# Designing a minibinder against a Micrococcales carrier domain

A serine stands at the start of a helix, between an aspartate and a valine, with a largely nonpolar surface beside it. It marks the binding site on our target, a carrier domain-containing protein from Micrococcales.

Target sequence: MTATTRPPVPTREQALADLVDVLGVGGSAAHEIGLDDDLTDHGLDSVRLMALLERWRAAGWPVEFAQVAVEPTLRGALRALGVPTP

Starting binder, a helical miniprotein of 93 residues: SDEEKELARRLFSGDEEKAESFFEEIIEAVKKKGKNKKAKEFFKNFIFYVIELQDLPLIEIMKKVAEENGGDDIIEKAIEILKDALEDLEKAQ

This is the structural model for those sequences.
């Protein structure tokens, strides 16, 4: 049996796209989000974070609020999703 | 902001179980990671948006959940803030 209709973890590109969409930043600004940048400086708050997590959970990627809230960076979010980071 | 209020409204509107679960997650985060400055900031930010929606049943639910999970200073402060907000809304009829 091959894989399900969903990948077991998102790609880095998928996760970044979801993050950018929730934050409301433009495409070139998205490329300027460093792996360790504080996402609250890019507009992440509790409501936007929960909206992001709900989207990821609906896609089959369970992530807890606490996992991201303690390190609100792209690296922290990718780690919570199980996506490898450099 | 108005976009953030609308997002909060969509997340919580008409689904009290979802609202309770979301708040319980945030409370658990701040209780277990309570010295983490960022977790505290997200908690305070959430309380702010709850109050800004001016939804009396929602604020009552959030106060009840906070009271069931009290013991930390930040949660006790949130209980007082939610209580004051309820009183203000009840007086405004």
């Amino acid at each position: 049996m091959t894989a399900t209709t969903r990948p077991p973890v998102p790609t880095r590109e998928q996760a970044l796209a979801d993050l950018v969409d929730v934050l409301g930043v433009g495409g070139s600004a998205a490329h300027e989000i460093g792996l360790d940048d504080d996402l609250t400086d890019h507009g992440l708050d509790s409501v936007r974070l929960m909206a992001l997590l709900e989207r990821w959970r609906a896609a089959g990627w369970p992530v807890e609020f606490a996992q991201v809230a303690v390190e609100p960076t792209l690296r922290g979010a990718l780690r919570a999703l199980g996506v490898p980071t450099p | 902001s108005d976009e953030e209020k609308e997002l909060a409204r969509r997340l919580f509107s008409g689904d009290e179980e979802k609202a309770e679960s979301f708040f319980e997650e945030i409370i658990e985060a701040v209780k277990k990671k309570g010295k983490n400055k960022k977790a505290k900031e997200f908690f305070k930010n959430f309380i702010f948006y709850v109050i800004e929606l001016q939804d009396l049943p929602l604020i009552e639910i959030m106060k009840k959940v906070a009271e069931e999970n009290g013991g930390d200073d930040i949660i006790e402060k949130a209980i007082e803030i939610l209580k004051d907000a309820l009183e203000d809304l009840e007086k405004a009829q």

Every structure and outcome here is a computer prediction, not a laboratory measurement. Each design edits the best binder so far, called the incumbent, and is compared with it. Edits always refer to binder residues.

## 1. E25D/F42L

What happens when E25D shortens an acid on helix 2 and F42L removes a ring from helix 3? The modelled interaction gets much weaker, and the starting binder remains the incumbent.

D25 keeps the salt bridge to target R57. F42, however, fills a pocket lined by target T40, L44, D45, S46, L49, F65, A69 and P72, and leucine loses touch with T40, L44, L49 and P72. An underfilled pocket is the likelier cause.

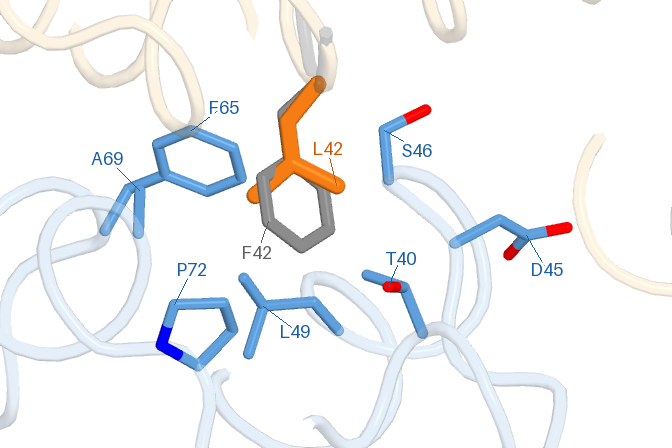
F42L beside target T40, S46, L49, F65 and P72, with the old side chain gray, the new one orange and target residues blue. These views use one predicted model apiece and draw its polar contacts as dashes; a bond that most other predictions lack is treated as absent in the text.

## 2. I26T/F42Y

How does the binder fare with I26T on helix 2 and F42Y in the pocket? The pair is predicted to impair binding and is dropped.

Y42 keeps the pocket contacts and adds a hydrogen bond to the backbone of target L44. T26 still meets target F65, but offers its ring a smaller, more polar surface, which may outweigh the new bond.

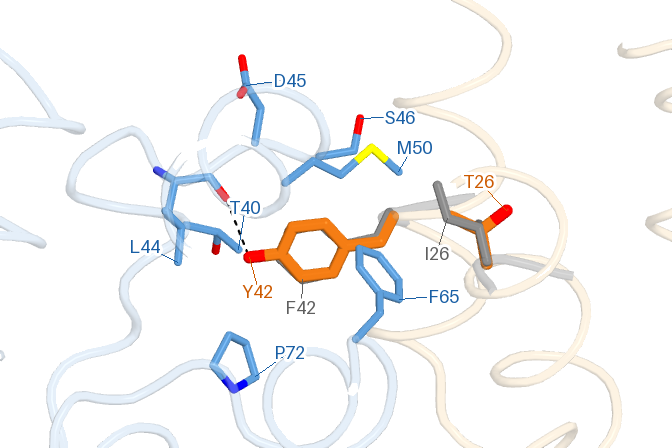
F42Y and I26T with target T40, L44, S46, M50 and F65.

## 3. L7V/L11H

What do L7V and L11H do on helix 1? Predicted binding is about the same, so the incumbent stays.

L7 lies against target V47, R48 and A51, while the shorter valine reaches only R48. H11 covers V47 and A51 as leucine did. This stretch seems to tolerate some change in size and polarity.

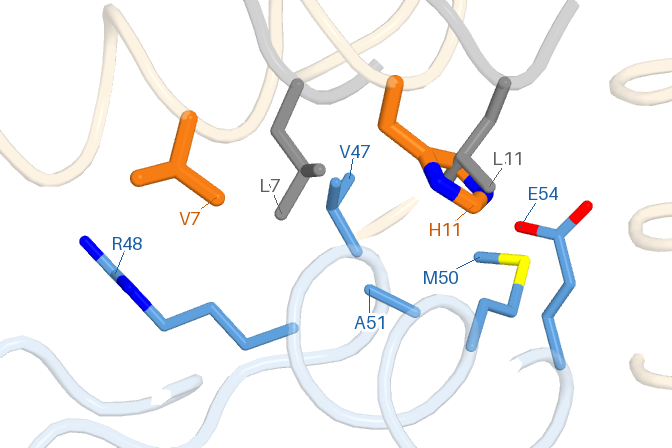
L11H and L7V with target V47, R48 and A51.

## 4. E3H/I26Y

What follows from E3H on helix 1 and the bulkier I26Y on helix 2? The predicted effect is neutral, and neither edit is kept.

H3 gives up the salt bridge to target R48, and Y26 takes over isoleucine's contact with target F65. Either that bridge matters little, or gains elsewhere, such as binder F12 meeting target M50, offset it.

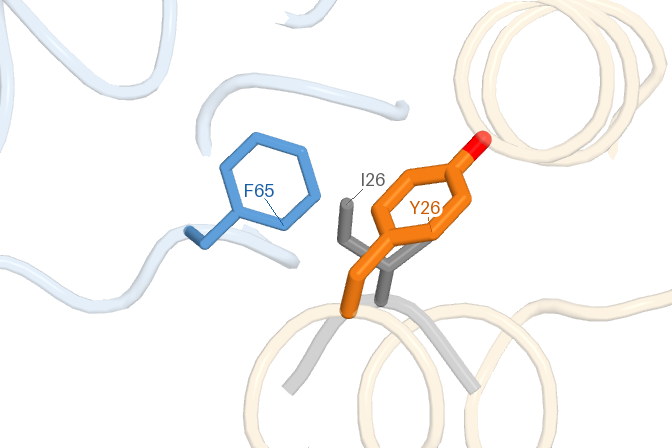
I26Y beside target F65.

## 5. F22M/N45H

How does the interface respond to F22M on helix 2 and N45H on helix 3? This design is predicted to bind more weakly and is set aside.

F22 rests against target M50 and F65; methionine keeps M50 but trades F65 for E54. The amide of N45 hydrogen-bonds to target S46, including its backbone, whereas histidine only grazes it. Either loss could contribute.

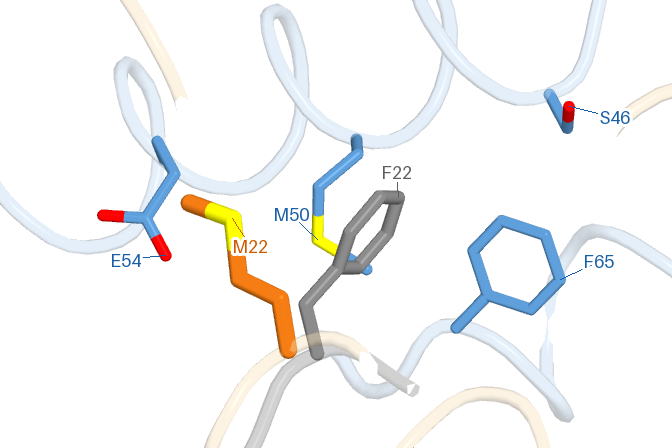
F22M with target S46, M50, E54 and F65.

## 6. E25S/Y49Q

What comes of combining E25S on helix 2 with Y49Q on helix 3? The predicted effect is negative, so the incumbent is unchanged.

Q49 keeps tyrosine's hydrogen bond to target D45 and adds one to the backbone of target V47. Serine, short and uncharged, forfeits the salt bridge to target R57, and binder N36 loses its bond to the backbone of target V70. These losses plausibly dominate.

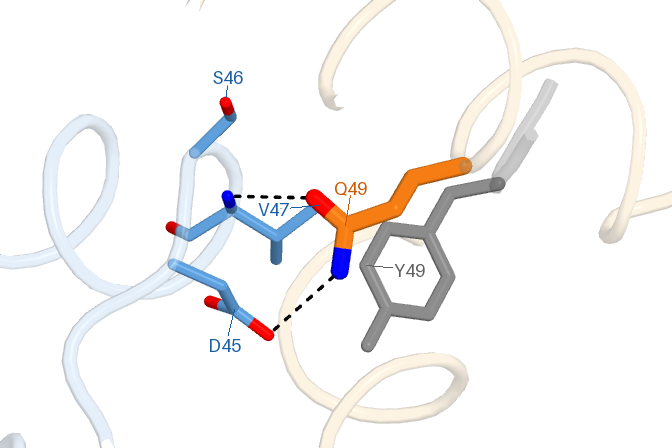
Y49Q with target D45, S46 and V47.

## 7. E4D/N45H

What if N45H comes with E4D on helix 1 instead? The modelled interaction holds roughly steady, and the edits are not adopted.

Like glutamate, D4 pairs with target R48 while sitting near the like charge of target D45. H45 again loses the hydrogen bonds to target S46. Those bonds therefore look dispensable here, casting more suspicion on F22M in design 5.

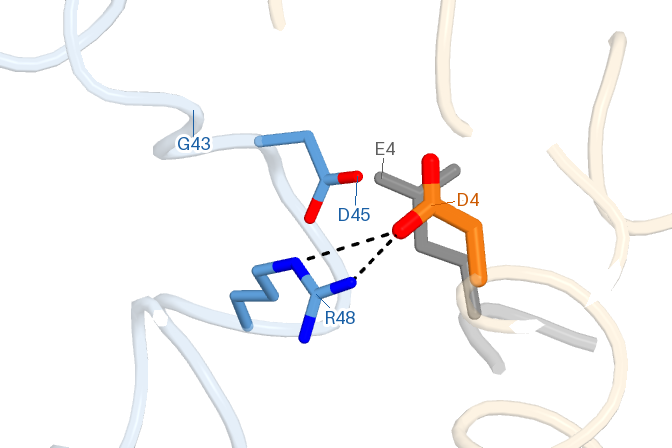
E4D with target G43, D45 and R48.

## 8. N36V/F42H

Where do N36V, in the loop before helix 3, and F42H lead? They are predicted to diminish binding sharply and are discarded.

The variant has no reliable placement on the target, so its contacts are unknown. Valine lacks the amide with which N36 can bond to the backbone of target V70, and histidine brings a smaller, polar ring to a mostly nonpolar pocket. Either could be responsible.

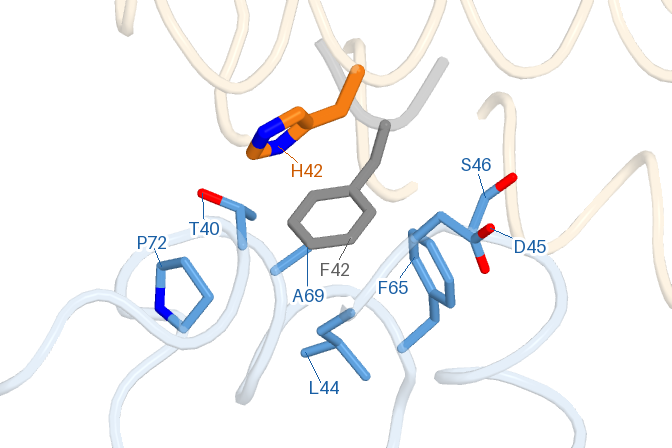
F42H laid onto the incumbent's pose, with target T40, L44, S46, F65 and P72.

## 9. E4A/K38M

What is the effect of removing charges with E4A on helix 1 and K38M on helix 3? Predicted binding is far weaker, and the incumbent stands.

Again the binding geometry is uncertain. In the incumbent, E4 pairs with target R48, while K38 forms a salt bridge with target D38, hydrogen-bonds to target T40 and leans on target P72. The replacements cannot make these polar links, which may help orient the binder.

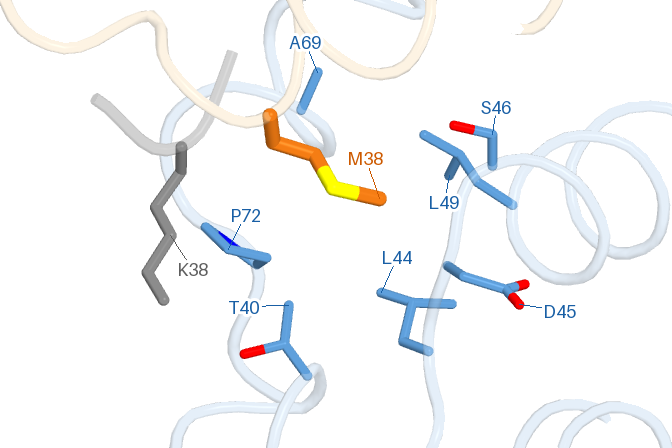
K38M with target T40, L44, A69 and P72.

## 10. A39V/F42Y

What happens when F42Y is joined by A39V, a turn away on helix 3? The pair is predicted to improve binding, and this design becomes the incumbent.

Valine settles against target A69 and V70, which alanine hardly reaches. Y42 again bonds to the backbone of target L44, and binder E25 gains a bond to the backbone of target F65. The contrast with design 2 suggests that tyrosine's partner edit matters, though neither design tests tyrosine alone.

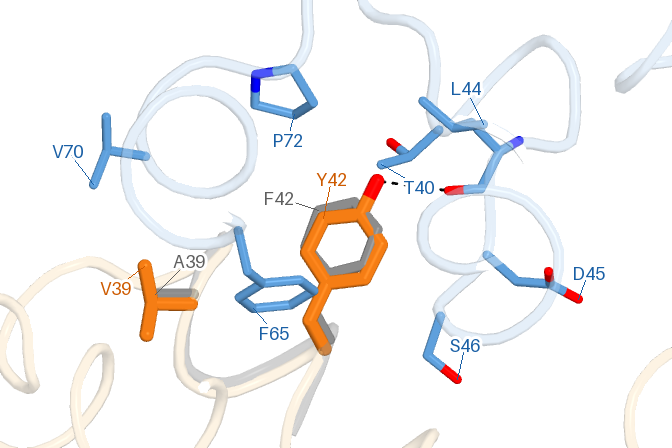
F42Y and A39V with target T40, L44, F65, V70 and P72.

## 11. E4T/Y49Q

How do E4T on helix 1 and Y49Q on helix 3 affect this incumbent? The modelled interaction gets stronger, and both edits are carried forward.

In the incumbent, E4 sits near target D45 without its earlier salt bridge. Neutral threonine removes that repulsion, touches target V47 and hydrogen-bonds to target R48. Q49 bonds to D45 and the V47 backbone, as in design 6, but now binder E25 is intact. Both edits may help.

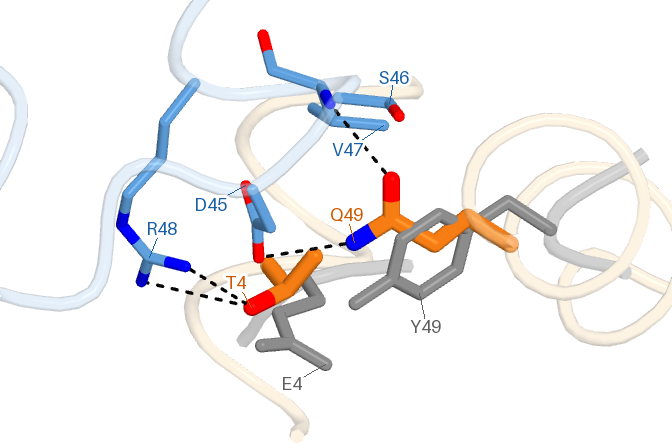
Y49Q and E4T with target D45, S46, V47 and R48.

## 12. Y42F/Q49N

What do Y42F and Q49N, both on helix 3, change? The design is predicted to bind more weakly and is not kept.

F42 still fills the pocket but has no hydroxyl for the backbone of target L44. Asparagine, one carbon shorter than glutamine, still touches target V47 but loses the hydrogen bonds to its backbone and to target D45. The lost bonds probably explain the decline.

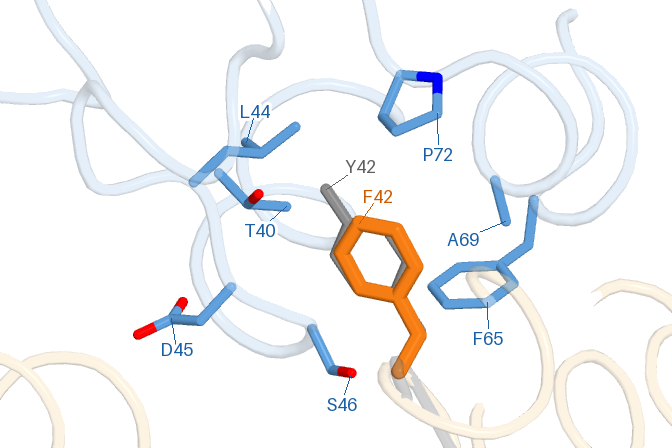
Y42F with target T40, L44, S46, F65 and P72.

## 13. E25D/I26K

How do the neighbouring edits E25D and I26K fare on helix 2? They are predicted to impair binding, so the incumbent remains.

E25 reaches both target R57 and the backbone of target F65, but aspartate, which keeps R57 in design 1, holds neither here. K26 preserves isoleucine's contacts with target M50 and F65 while bringing a charge to that nonpolar patch. Both changes look unfavourable.

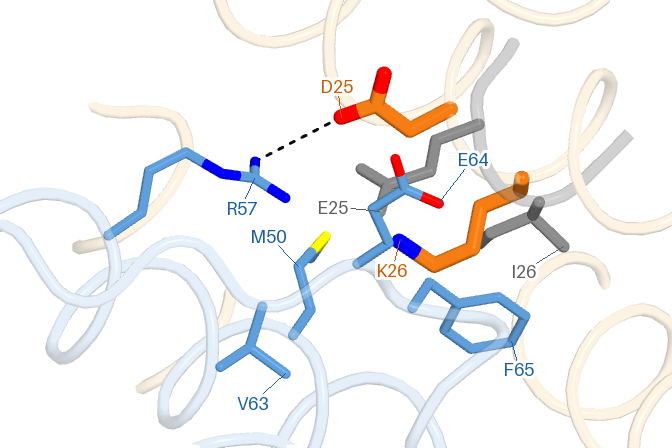
I26K and E25D with target M50, R57, E64 and F65.

## 14. F22I/K33F

What results from F22I on helix 2 and K33F in the following loop? The pair is predicted to boost binding and gives the next incumbent.

Lysine touches only target V70, whereas the ring of F33 covers both A66 and V70, plausibly burying more nonpolar surface. I22 keeps phenylalanine's contact with target M50 and lets go of target E54. The contacts point toward F33, but its share is not isolated.

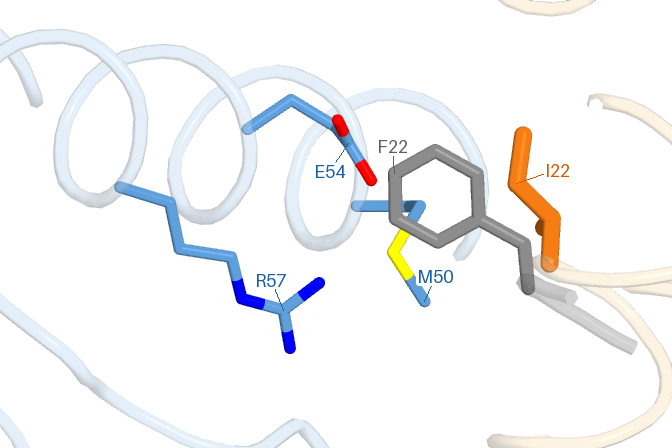
F22I with target M50, E54 and R57.

## 15. E3Y/Q49N

What happens with E3Y on helix 1 alongside Q49N? The predicted effect is negative, and both edits are dropped.

Y3 swaps a hydrogen bond to the backbone of target V25 for one to that of target D21, and adds contacts with target V22, G24 and R48. Meanwhile N49 again loses its hydrogen bonds, and binder L7 and L11 slip off target V47. Extra contact at the edge apparently does not compensate.

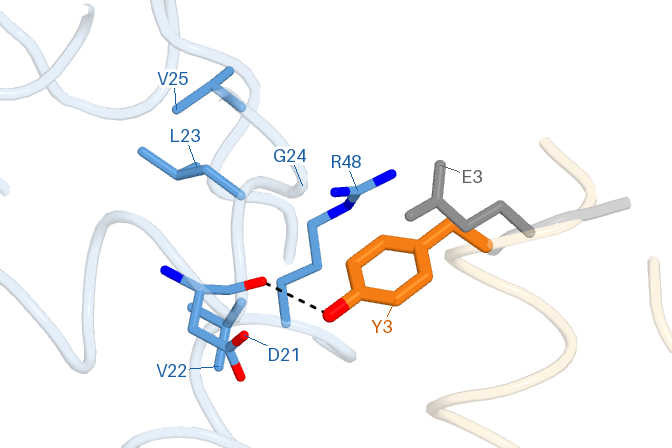
E3Y with target D21, V22, G24, V25 and R48.

## 16. E25R/F46H

How does the binder respond to E25R on helix 2 and F46H on helix 3? The modelled interaction gets far weaker, and the incumbent stays.

No dependable binding arrangement emerges. Arginine would place a positive charge where E25 pairs with target R57, and histidine would put a polar ring where F46 lies against target S46. Either could disturb the interface.

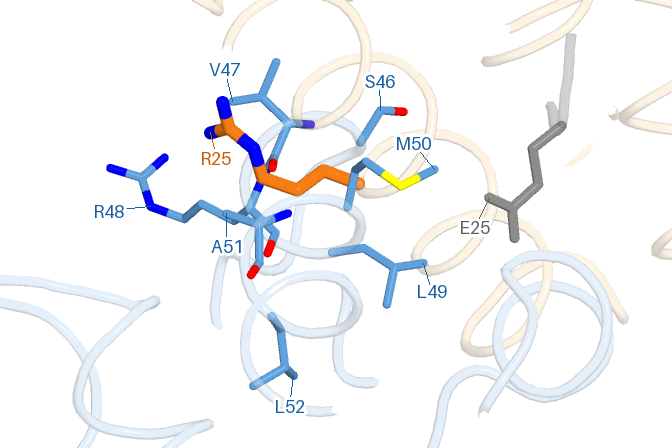
E25R laid onto the incumbent's pose, with target S46, V47, R48 and M50.

## What this target wants from a binder

The best design comes from design 14 and carries E4T/F22I/K33F/A39V/F42Y/Y49Q. It is predicted to bind far more tightly than the starting binder, with a confidently modelled interface.

Final sequence: SDETKELARRLFSGDEEKAESIFEEIIEAVKKFGKNKKVKEYFKNFIFQVIELQDLPLIEIMKKVAEENGGDDIIEKAIEILKDALEDLEKAQ

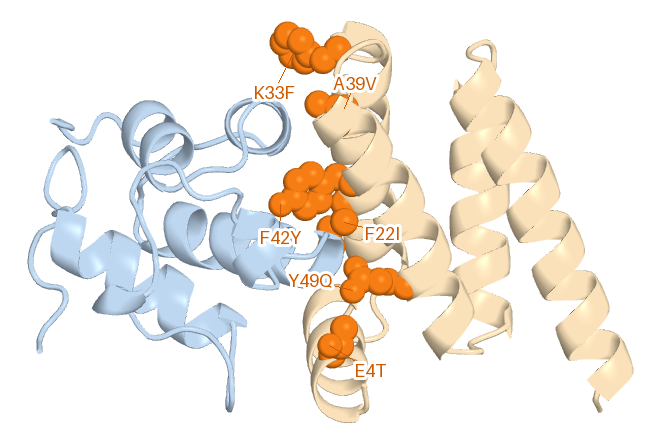
The final complex, with the target pale blue, the binder pale orange and side chains that differ from the start as orange spheres.

Because the edits come in pairs, preferences at single positions are inferences. The predictions favor a large aromatic at binder position 42, with tyrosine also reaching the backbone of target L44. Around it they favor nonpolar side chains at binder positions 22, 26, 33 and 39, covering target M50, F65, A66, A69 and V70, and the retention of binder F46 against target S46.

The favored polar contacts depend on reach and charge: binder E25 for target R57, binder K38 for target D38, and binder Q49 for target D45 and the V47 backbone. Binder N36 bonds to the backbone of target V70, and neutral T4 meets target R48 without repelling D45. Binder positions 7, 11 and 45 appear more forgiving.

The predictions argue against leucine or histidine at binder position 42, threonine or lysine at 26, asparagine at 49, loss of the charge at 38, and shortening, neutralizing or reversing the acid at 25.